Engineer: The target is a VRR-NUC domain-containing protein, possibly just one domain of it: MKETTLEKYLVKEITKLNGLCLKWVAPGTRGVPDRIIIMPEGKTYFVEMKQEKGKLHPLQKYVHRQFENRDHRVYVLWNKEQVNTFIRMVGGTFGD

The starting binder is a nanobody: EVQLVESGGGLVQAGGSLRLSCVASGIIVRRIQMAWYRQPPGNERDWVATIVGRLEMYADSVKGRFTVSRDNAKNTLYLQMNSLEPEDTATYYCWDRYDDIWGQGTLVTVSS

The predicted pose of the binder on its target:
């Protein structure tokens, strides 16, 4: 499945759960995750959409590490099974 | 230098269990996204499982049978494989998604 098709699917499914799946930028900081996901009850998630073996740019690696060092996960997703599992987690099927 | 070394593969009968290990050096396993892949004979590598923080993600073909986990003290990623089927026969690889580094693989053969 193409990355853009998979990203559109993610946006659609998050919207069904009353979430916001937003593209965002941080001026002055390149490499932030593609999407910030805002869910009810104050939950926030970060997602990077990639082709299966697509490389993370060095700036993405750096920024992802900064997030991880502060206990904020960046979920790198590249197939529908992963996206579906992520959706079930944010919809409350799995604990976080 | 980043290195990943898989072990624990072998010959097992259908219905059996194996636990694979992936010992990492040069990286901190808990701070990156790690995955298991498998390459059946004559086929491409297929995704098996991923762990990100506390989230475990599985291919539909292994859900309920396989469990990915890690031991942060030993900097080791695990794959517990239960209820093995002949279709699970493959070389299993761990992958550091973050650095795009693969292990050498460990062969799992499931006989009928």
């Amino acid at each position: 499945m193409k990355e853009t098709t998979l990203e559109k699917y993610l946006v659609k499914e998050i919207t069904k759960l009353n979430g916001l799946c937003l593209k965002w930028v941080a001026p002055g900081t390149r490499g932030v995750p593609d999407r910030i996901i805002i869910m009810p009850e104050g939950k926030t998630y970060f997602v990077e959409m990639k082709q299966e073996k697509g490389k993370l740019h060095p700036l993405q690696k750096y920024v992802h590490r900064q997030f991880e060092n502060r206990d904020h996960r960046v979920y790198v997703l590249w197939n529908k099974e992963q996206v579906n599992t992520f959706i079930r987690m944010v919809g409350g099927t799995f604990g976080d | 230098e980043v290195q990943l070394v898989e072990s624990g593969g072998g010959l097992v009968q259908a219905g059996g269990s194996l636990r694979l290990s992936c010992v990492a050096s040069g990286i901190i396993v808990r701070r990156i996204q790690m995955a298991w892949y498998r390459q059946p004979p004559g086929n491409e590598r297929d995704w098996v499982a991923t762990i990100v923080g506390r989230l475990e993600m599985y291919a539909d073909s292994v859900k309920g049978r396989f469990t990915v986990s890690r031991d942060n003290a030993k900097n080791t990623l695990y794959l517990q494989m239960n209820s093995l089927e002949p279709e699970d026969t493959a070389t299993y690889y761990c992958w550091d998604r973050y650095d795009d580094i693969w292990g050498q693989g460990t062969l799992v053969t499931v006989s009928s």

How does it sit?

Analyst: The structures and effects here all come from computation, not experiment. Numbering runs sequentially along each chain, without an antibody scheme.

The binder's Q33, in CDR1, hydrogen-bonds to the backbone of a target strand at V76. In CDR2, V52, L55 and M57 cover that strand's Y75 and L77 and the neighboring helix from Q82 to M89. Framework Y37 and CDR3's W95 and R97 gather around the target's W78, while the binder's Y98 reaches a second helix at K61, H64 and R65.

Engineer: Is V52->T/A59->F tolerated without loss of affinity?

Analyst: No, predicted affinity falls sharply. In CDR2, V52 rests on the target's Y75, while A59 only grazes its E81. The mutant has no reliable pose, so its contacts are unknown. A hydroxyl against the tyrosine ring or the bulk of phenylalanine could be responsible, but the pair can't be separated.

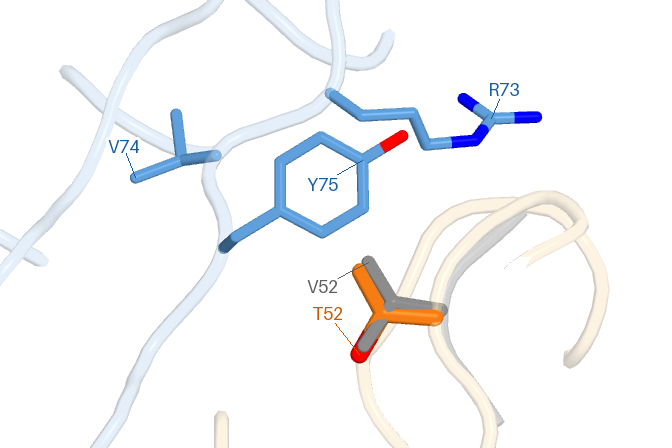
The binder's V52->T near target R73, V74 and Y75, with the old side chain gray, the new one orange and target residues blue. These views use one predicted model apiece and draw its polar contacts as dashes; a bond that most other predictions lack is treated as absent in the text.

Engineer: Quick question: does R97->V make the binder bind the target better?

Analyst: Yes, predicted binding goes up. The CDR3 arginine lies against the target's W78 and hydrogen-bonds to its G54 backbone. Valine gives up that bond but touches both V76 and W78, and the binder's Y98 gains hydrogen bonds to target E68 and the V74 backbone. A compact hydrophobic side chain probably suits this nonpolar patch better than a long, charged one. This mutant becomes the working design.

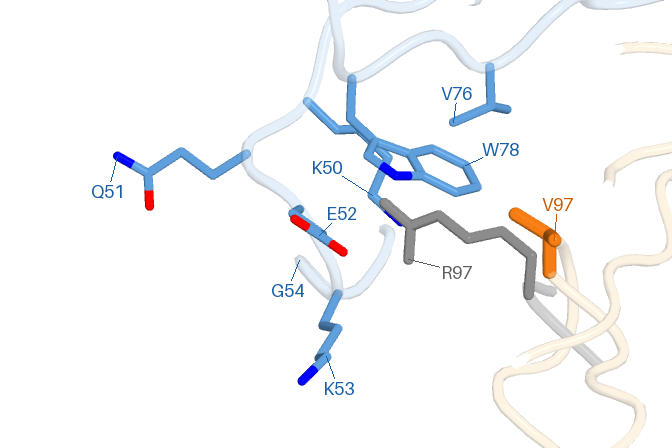
R97->V beside target G54, V76 and W78.

Engineer: True or false: W95->Y would cost the binder some of its binding.

Analyst: False; predicted binding is about unchanged. The CDR3 tryptophan packs against the target's W78, whereas the smaller tyrosine only brushes its K50. The binder's Y37 also loses its hydrogen bonds to target E52 and W78. A new salt bridge from binder E44 to target K53 may compensate. With no gain, W95 stays.

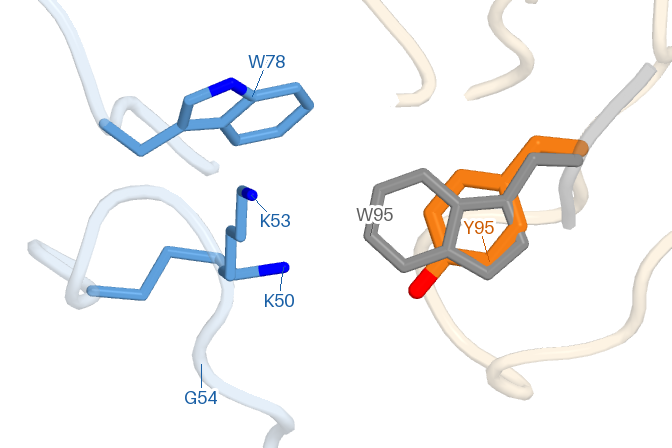
W95->Y near target K50 and W78.

Engineer: Give me a call on D99->Q: keep, cut, or indifferent?

Analyst: Cut; modelled binding worsens. This CDR3 aspartate forms a salt bridge with the target's R65. Neutral glutamine instead hydrogen-bonds to target K61, and the binder's Y37 and Y98 lose hydrogen bonds. That lysine- and arginine-bearing helix seems to prefer a negative partner.

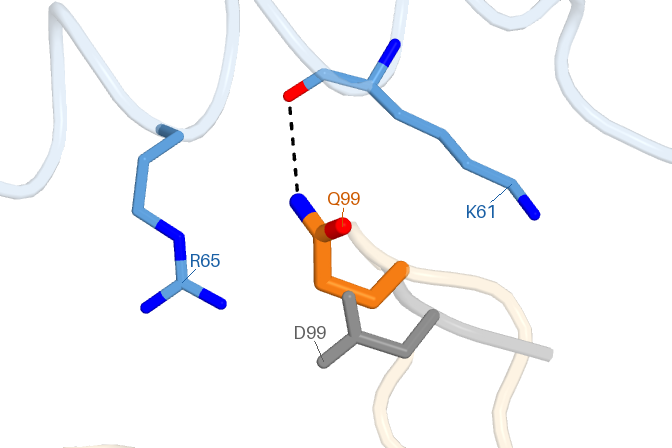
D99->Q with target K61 and R65.

Engineer: Is Y98->K/D100->T tolerated without loss of affinity?

Analyst: Yes, predicted affinity holds about level. Both sit in CDR3. Lysine replaces the tyrosine's hydrogen bond to target E68 with a salt bridge and keeps the bond to the V74 backbone. Threonine still touches target K55 but loses the aspartate's salt bridge to it. Gains and losses may cancel, and neither swap is carried forward.

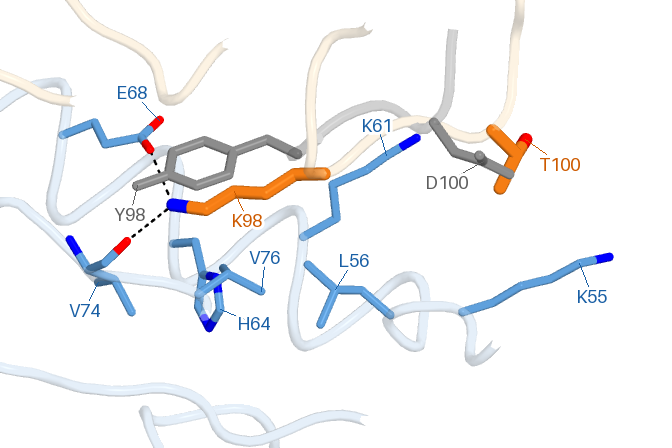
Y98->K/D100->T among target K55, H64, E68 and V74.

Engineer: Does E56->S make the binder bind better?

Analyst: No, it is predicted to bind worse. Glutamate and serine at this CDR2 position both make only glancing contact with the target's T85. The binder's W47 loses its packing against target E81, but the contacts don't really explain the drop.

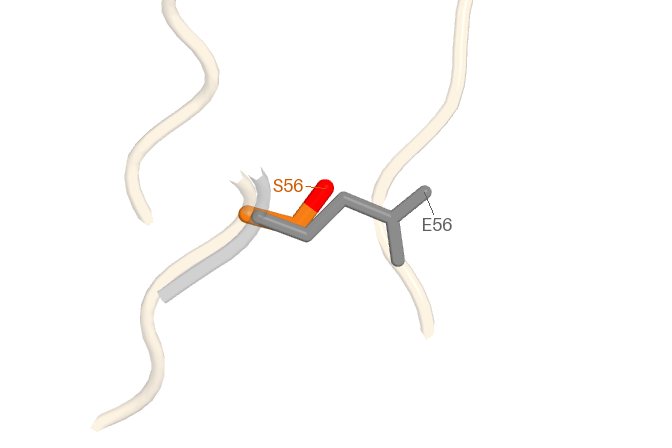
E56->S, with no target residue close enough to be drawn.

Engineer: True or false: M57->L would cost some binding.

Analyst: True, and the predicted loss is large. The CDR2 methionine lies against the target's L77, Q82 and T85, where strand meets helix. With leucine, no dependable pose emerges. Both are hydrophobic, so shape is the likely issue: a slender, flexible chain may fit where a branched one cannot.

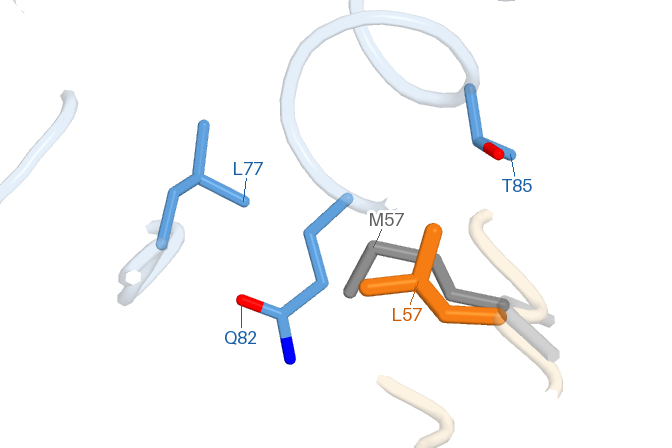
M57->L by target L77, Q82 and T85.

Engineer: Your call on L55->N: keep, cut, or indifferent?

Analyst: Cut; predicted binding is far worse. This CDR2 leucine nestles against the target's Y75, F86 and M89. Asparagine hydrogen-bonds to Y75 and still touches M89, but loses F86, and the binder's Y37 comes away from target W78. A polar amide looks like a poor substitute in such a greasy patch.

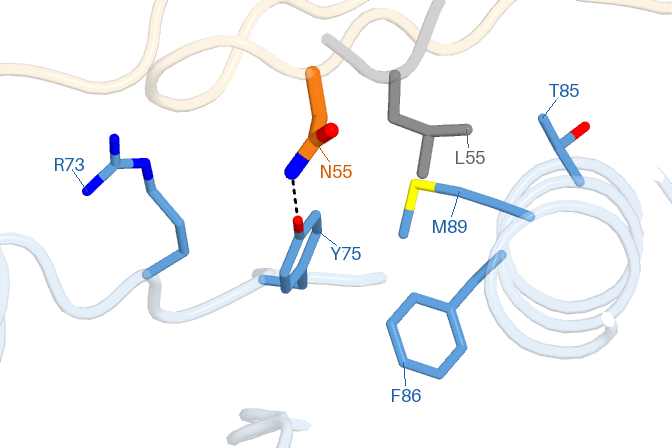
L55->N facing target Y75, F86 and M89.

Engineer: Is L55->F tolerated, then?

Analyst: No, computed affinity drops steeply here too. Phenylalanine keeps the target's Y75 and M89 but, despite its size, also loses F86. Hydrophobicity alone is apparently not enough, and a flat, rigid ring may be unable to reach in as leucine does.

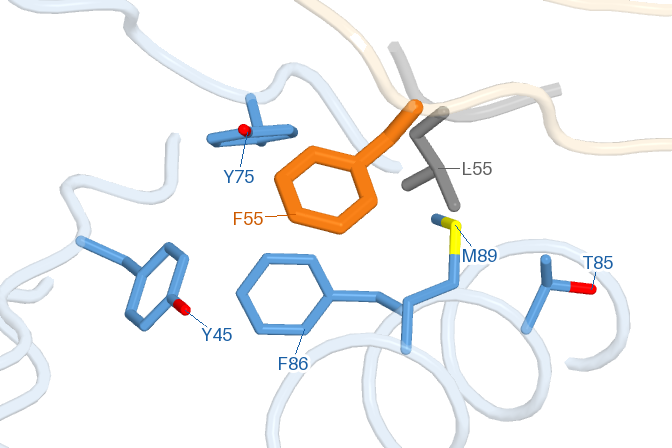
L55->F with target Y45, Y75, F86 and M89.

Engineer: Does L55->I improve binding?

Analyst: No, predicted binding is worse, though less severely than with asparagine or phenylalanine. Isoleucine holds on to the target's Y75 and M89 and trades F86 for T85. It has leucine's volume but branches closer to the backbone, which suggests that reach toward F86 matters. L55 stays.

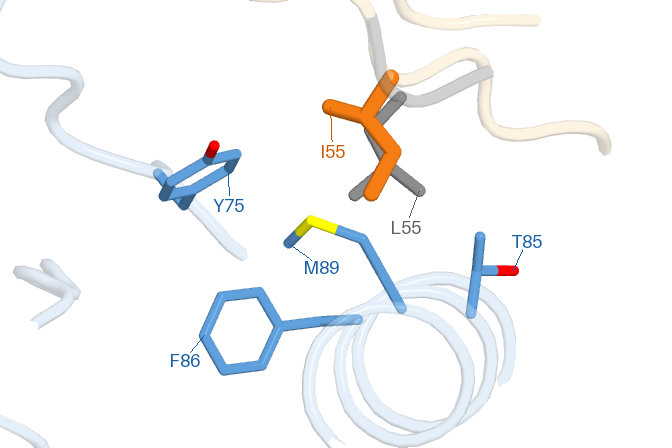
L55->I beside target Y75, T85, F86 and M89.

Engineer: True or false: Q33->R would cost the binder some of its binding.

Analyst: True; the predicted cost is heavy. The CDR1 glutamine both packs against the target's V76 and hydrogen-bonds to its backbone. Arginine can donate hydrogen bonds too, but this mutant finds no convincing pose. Its length and charge may be hard to accommodate in the middle of the interface.

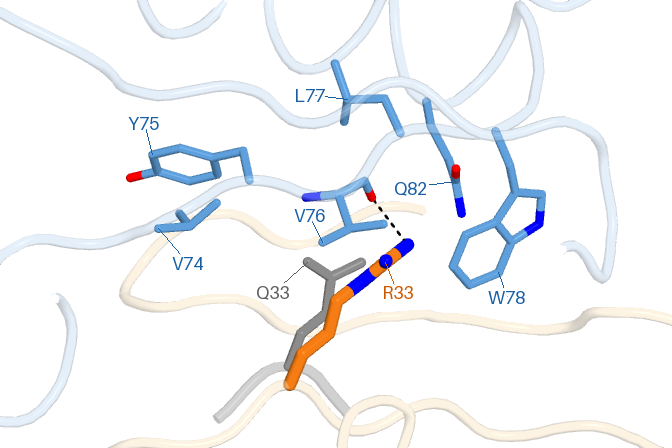
Q33->R along the target stretch from V74 to W78.

Engineer: Keep, cut, or indifferent on Q33->L?

Analyst: Cut; predicted binding worsens. Leucine preserves the packing on target V76, but its side chain cannot make the hydrogen bond. The binder's Y37 also loses its hold on target E52 and W78. Covering the strand probably isn't enough when a backbone group there loses its polar partner.

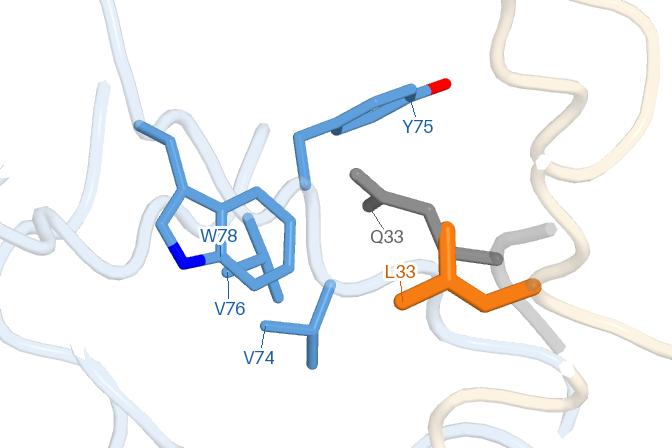
Q33->L near target V74, Y75, V76 and W78.

Engineer: Is T50->V tolerated without loss of affinity?

Analyst: Yes, and predicted affinity even improves. The CDR2 threonine only skims the target's W78 and Q82. Valine has nearly the same shape, with a methyl in place of the hydroxyl, and packs against W78, which plausibly explains the gain. Nearby, the binder's W47 gains a hydrogen bond to target E81, while its Y37 loses one to E52. The working design now carries V50 as well as V97.

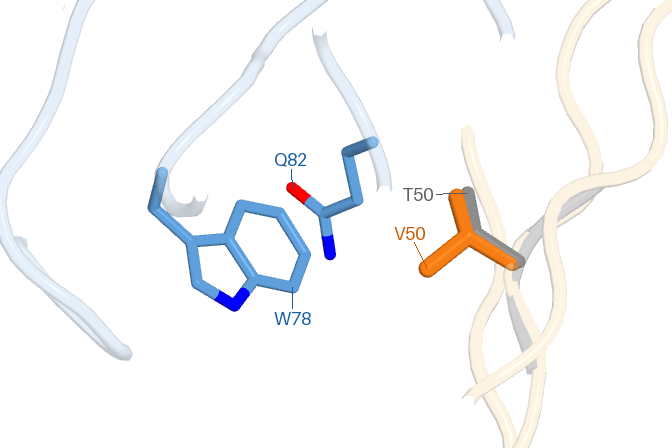
T50->V next to target W78 and Q82.

Engineer: Does G53->Y/L55->V make it bind better?

Analyst: No, modelled binding goes down. In CDR2, tyrosine packs against the target's R73, which glycine hardly reaches. The shorter valine keeps target Y75 and M89 but misses F86. That matches the other swaps at binder position 55, although the tyrosine's own effect can't be read from this pair.

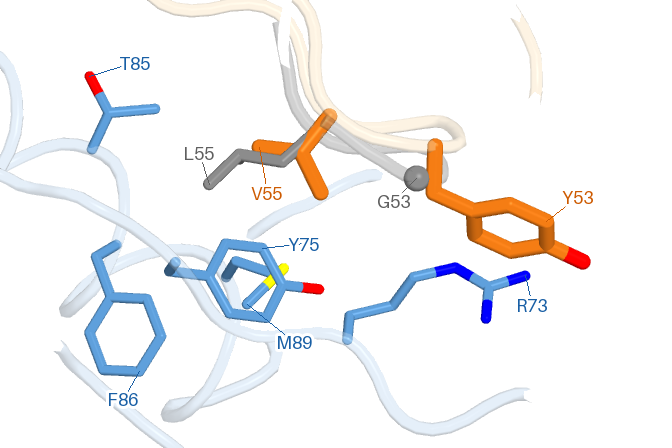
G53->Y/L55->V with target R73, Y75, F86 and M89.

Engineer: True or false: V52->W would cost some binding.

Analyst: True, predicted binding falls a long way. Valine rests on the target's Y75. Tryptophan keeps that, adds E68 and R73, and hydrogen-bonds to the V74 backbone. Those extra contacts don't account for the loss. The large ring may strain the fit of CDR2, but that is only a guess.

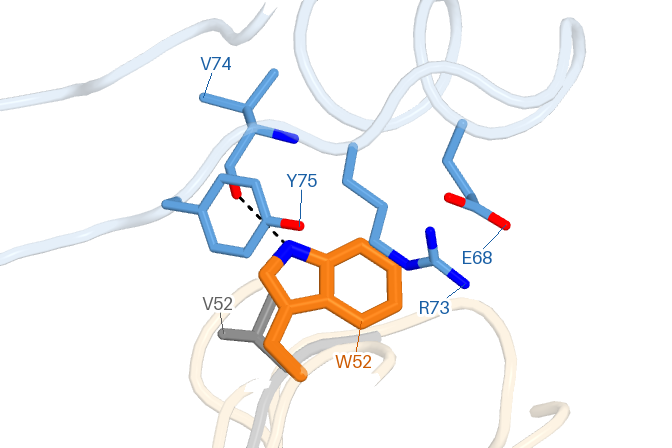
V52->W near target E68, R73, V74 and Y75.

Engineer: Give me a call on Q33->F.

Analyst: Cut; predicted binding is much worse. The binder adopts a different pose, with phenylalanine on the target's Y75, T85 and M89 in place of glutamine's grip on V76. The ring cannot make the backbone hydrogen bond and may be too bulky for the original spot. Glutamine appears to help set how the whole binder sits.

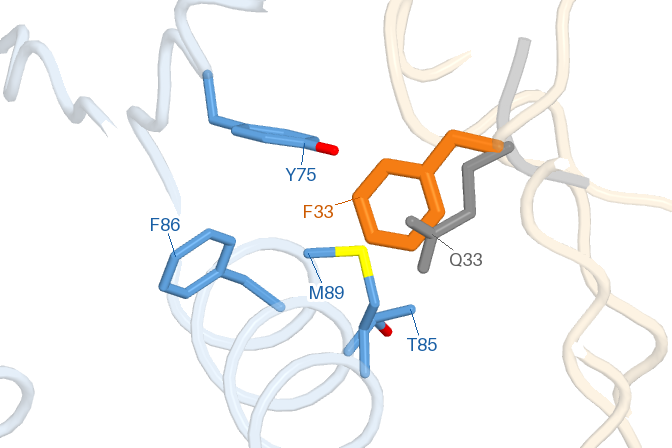
Q33->F near target Y75, T85, F86 and M89, with the old binder laid onto the new pose.

Engineer: Is I32->P/Y98->L tolerated without loss of affinity?

Analyst: Yes, and affinity is expected to rise. In CDR1, isoleucine has only faint contact with the target's R65, whereas proline packs against E68. The binder's R30 gains hydrogen bonds to target R65 and E68 and a salt bridge to D71, perhaps because proline restrains the loop. In CDR3, the working design's tyrosine lies on target L56 and H64, while leucine lies along the helix at K61, H64 and R65. Neither swap can be credited alone, and both join the working design.

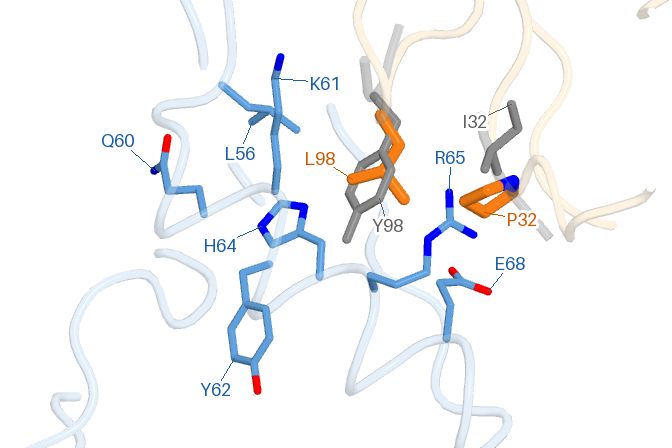
I32->P/Y98->L by target L56, K61, H64, R65 and E68.

Engineer: Does V50->D/L98->M make the binder bind better?

Analyst: No, predicted binding stays about the same. Aspartate trades valine's packing on target W78 for a hydrogen bond to Q82, and the binder's W47 picks up contact with W78, perhaps softening the loss. Methionine keeps target H64 and R65 but lets go of K61. The working design retains V50 and L98.

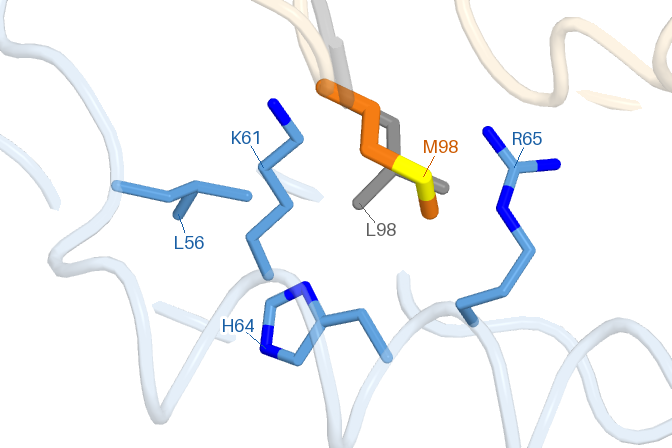
L98->M with target L56, K61, H64 and R65.

Engineer: Which design comes out best overall?

Analyst: The one carrying I32->P/T50->V/R97->V/Y98->L. It is predicted to bind far better than the start, and its modelled interface is confident: EVQLVESGGGLVQAGGSLRLSCVASGIIVRRPQMAWYRQPPGNERDWVAVIVGRLEMYADSVKGRFTVSRDNAKNTLYLQMNSLEPEDTATYYCWDVLDDIWGQGTLVTVSS

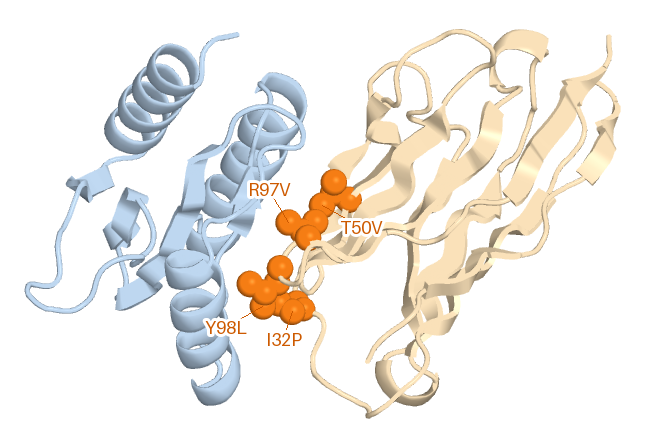
The whole final complex, with the target pale blue, the binder pale orange and the side chains that differ from the start as orange spheres.

Engineer: So what does this target want from a binder?

Analyst: The predictions favor a closely fitted, mostly hydrophobic core with a polar anchor. The binder's Q33 supplies that anchor at the target's V76 backbone. Binder position 55 does best with leucine, the only side chain tried that reaches target F86 along with Y75 and M89. Position 57 favors methionine against target L77, Q82 and T85, and position 52 favors a small valine on Y75. Valines at binder positions 50 and 97 suit the target's W78, although aspartate at 50 is tolerated alongside M98.

Toward the edge, the predictions favor the binder's D99 opposite target R65, and P32 together with L98 along that same helix, with R30 reaching target D71. Binder positions 95 and 98 allow some variety, while E56 is worth keeping for reasons the contacts don't show. The swaps to avoid are those that remove the anchoring hydrogen bond or the charge at 99, put large rings at 33, 52 or 55, or alter the shape of L55 or M57, even conservatively.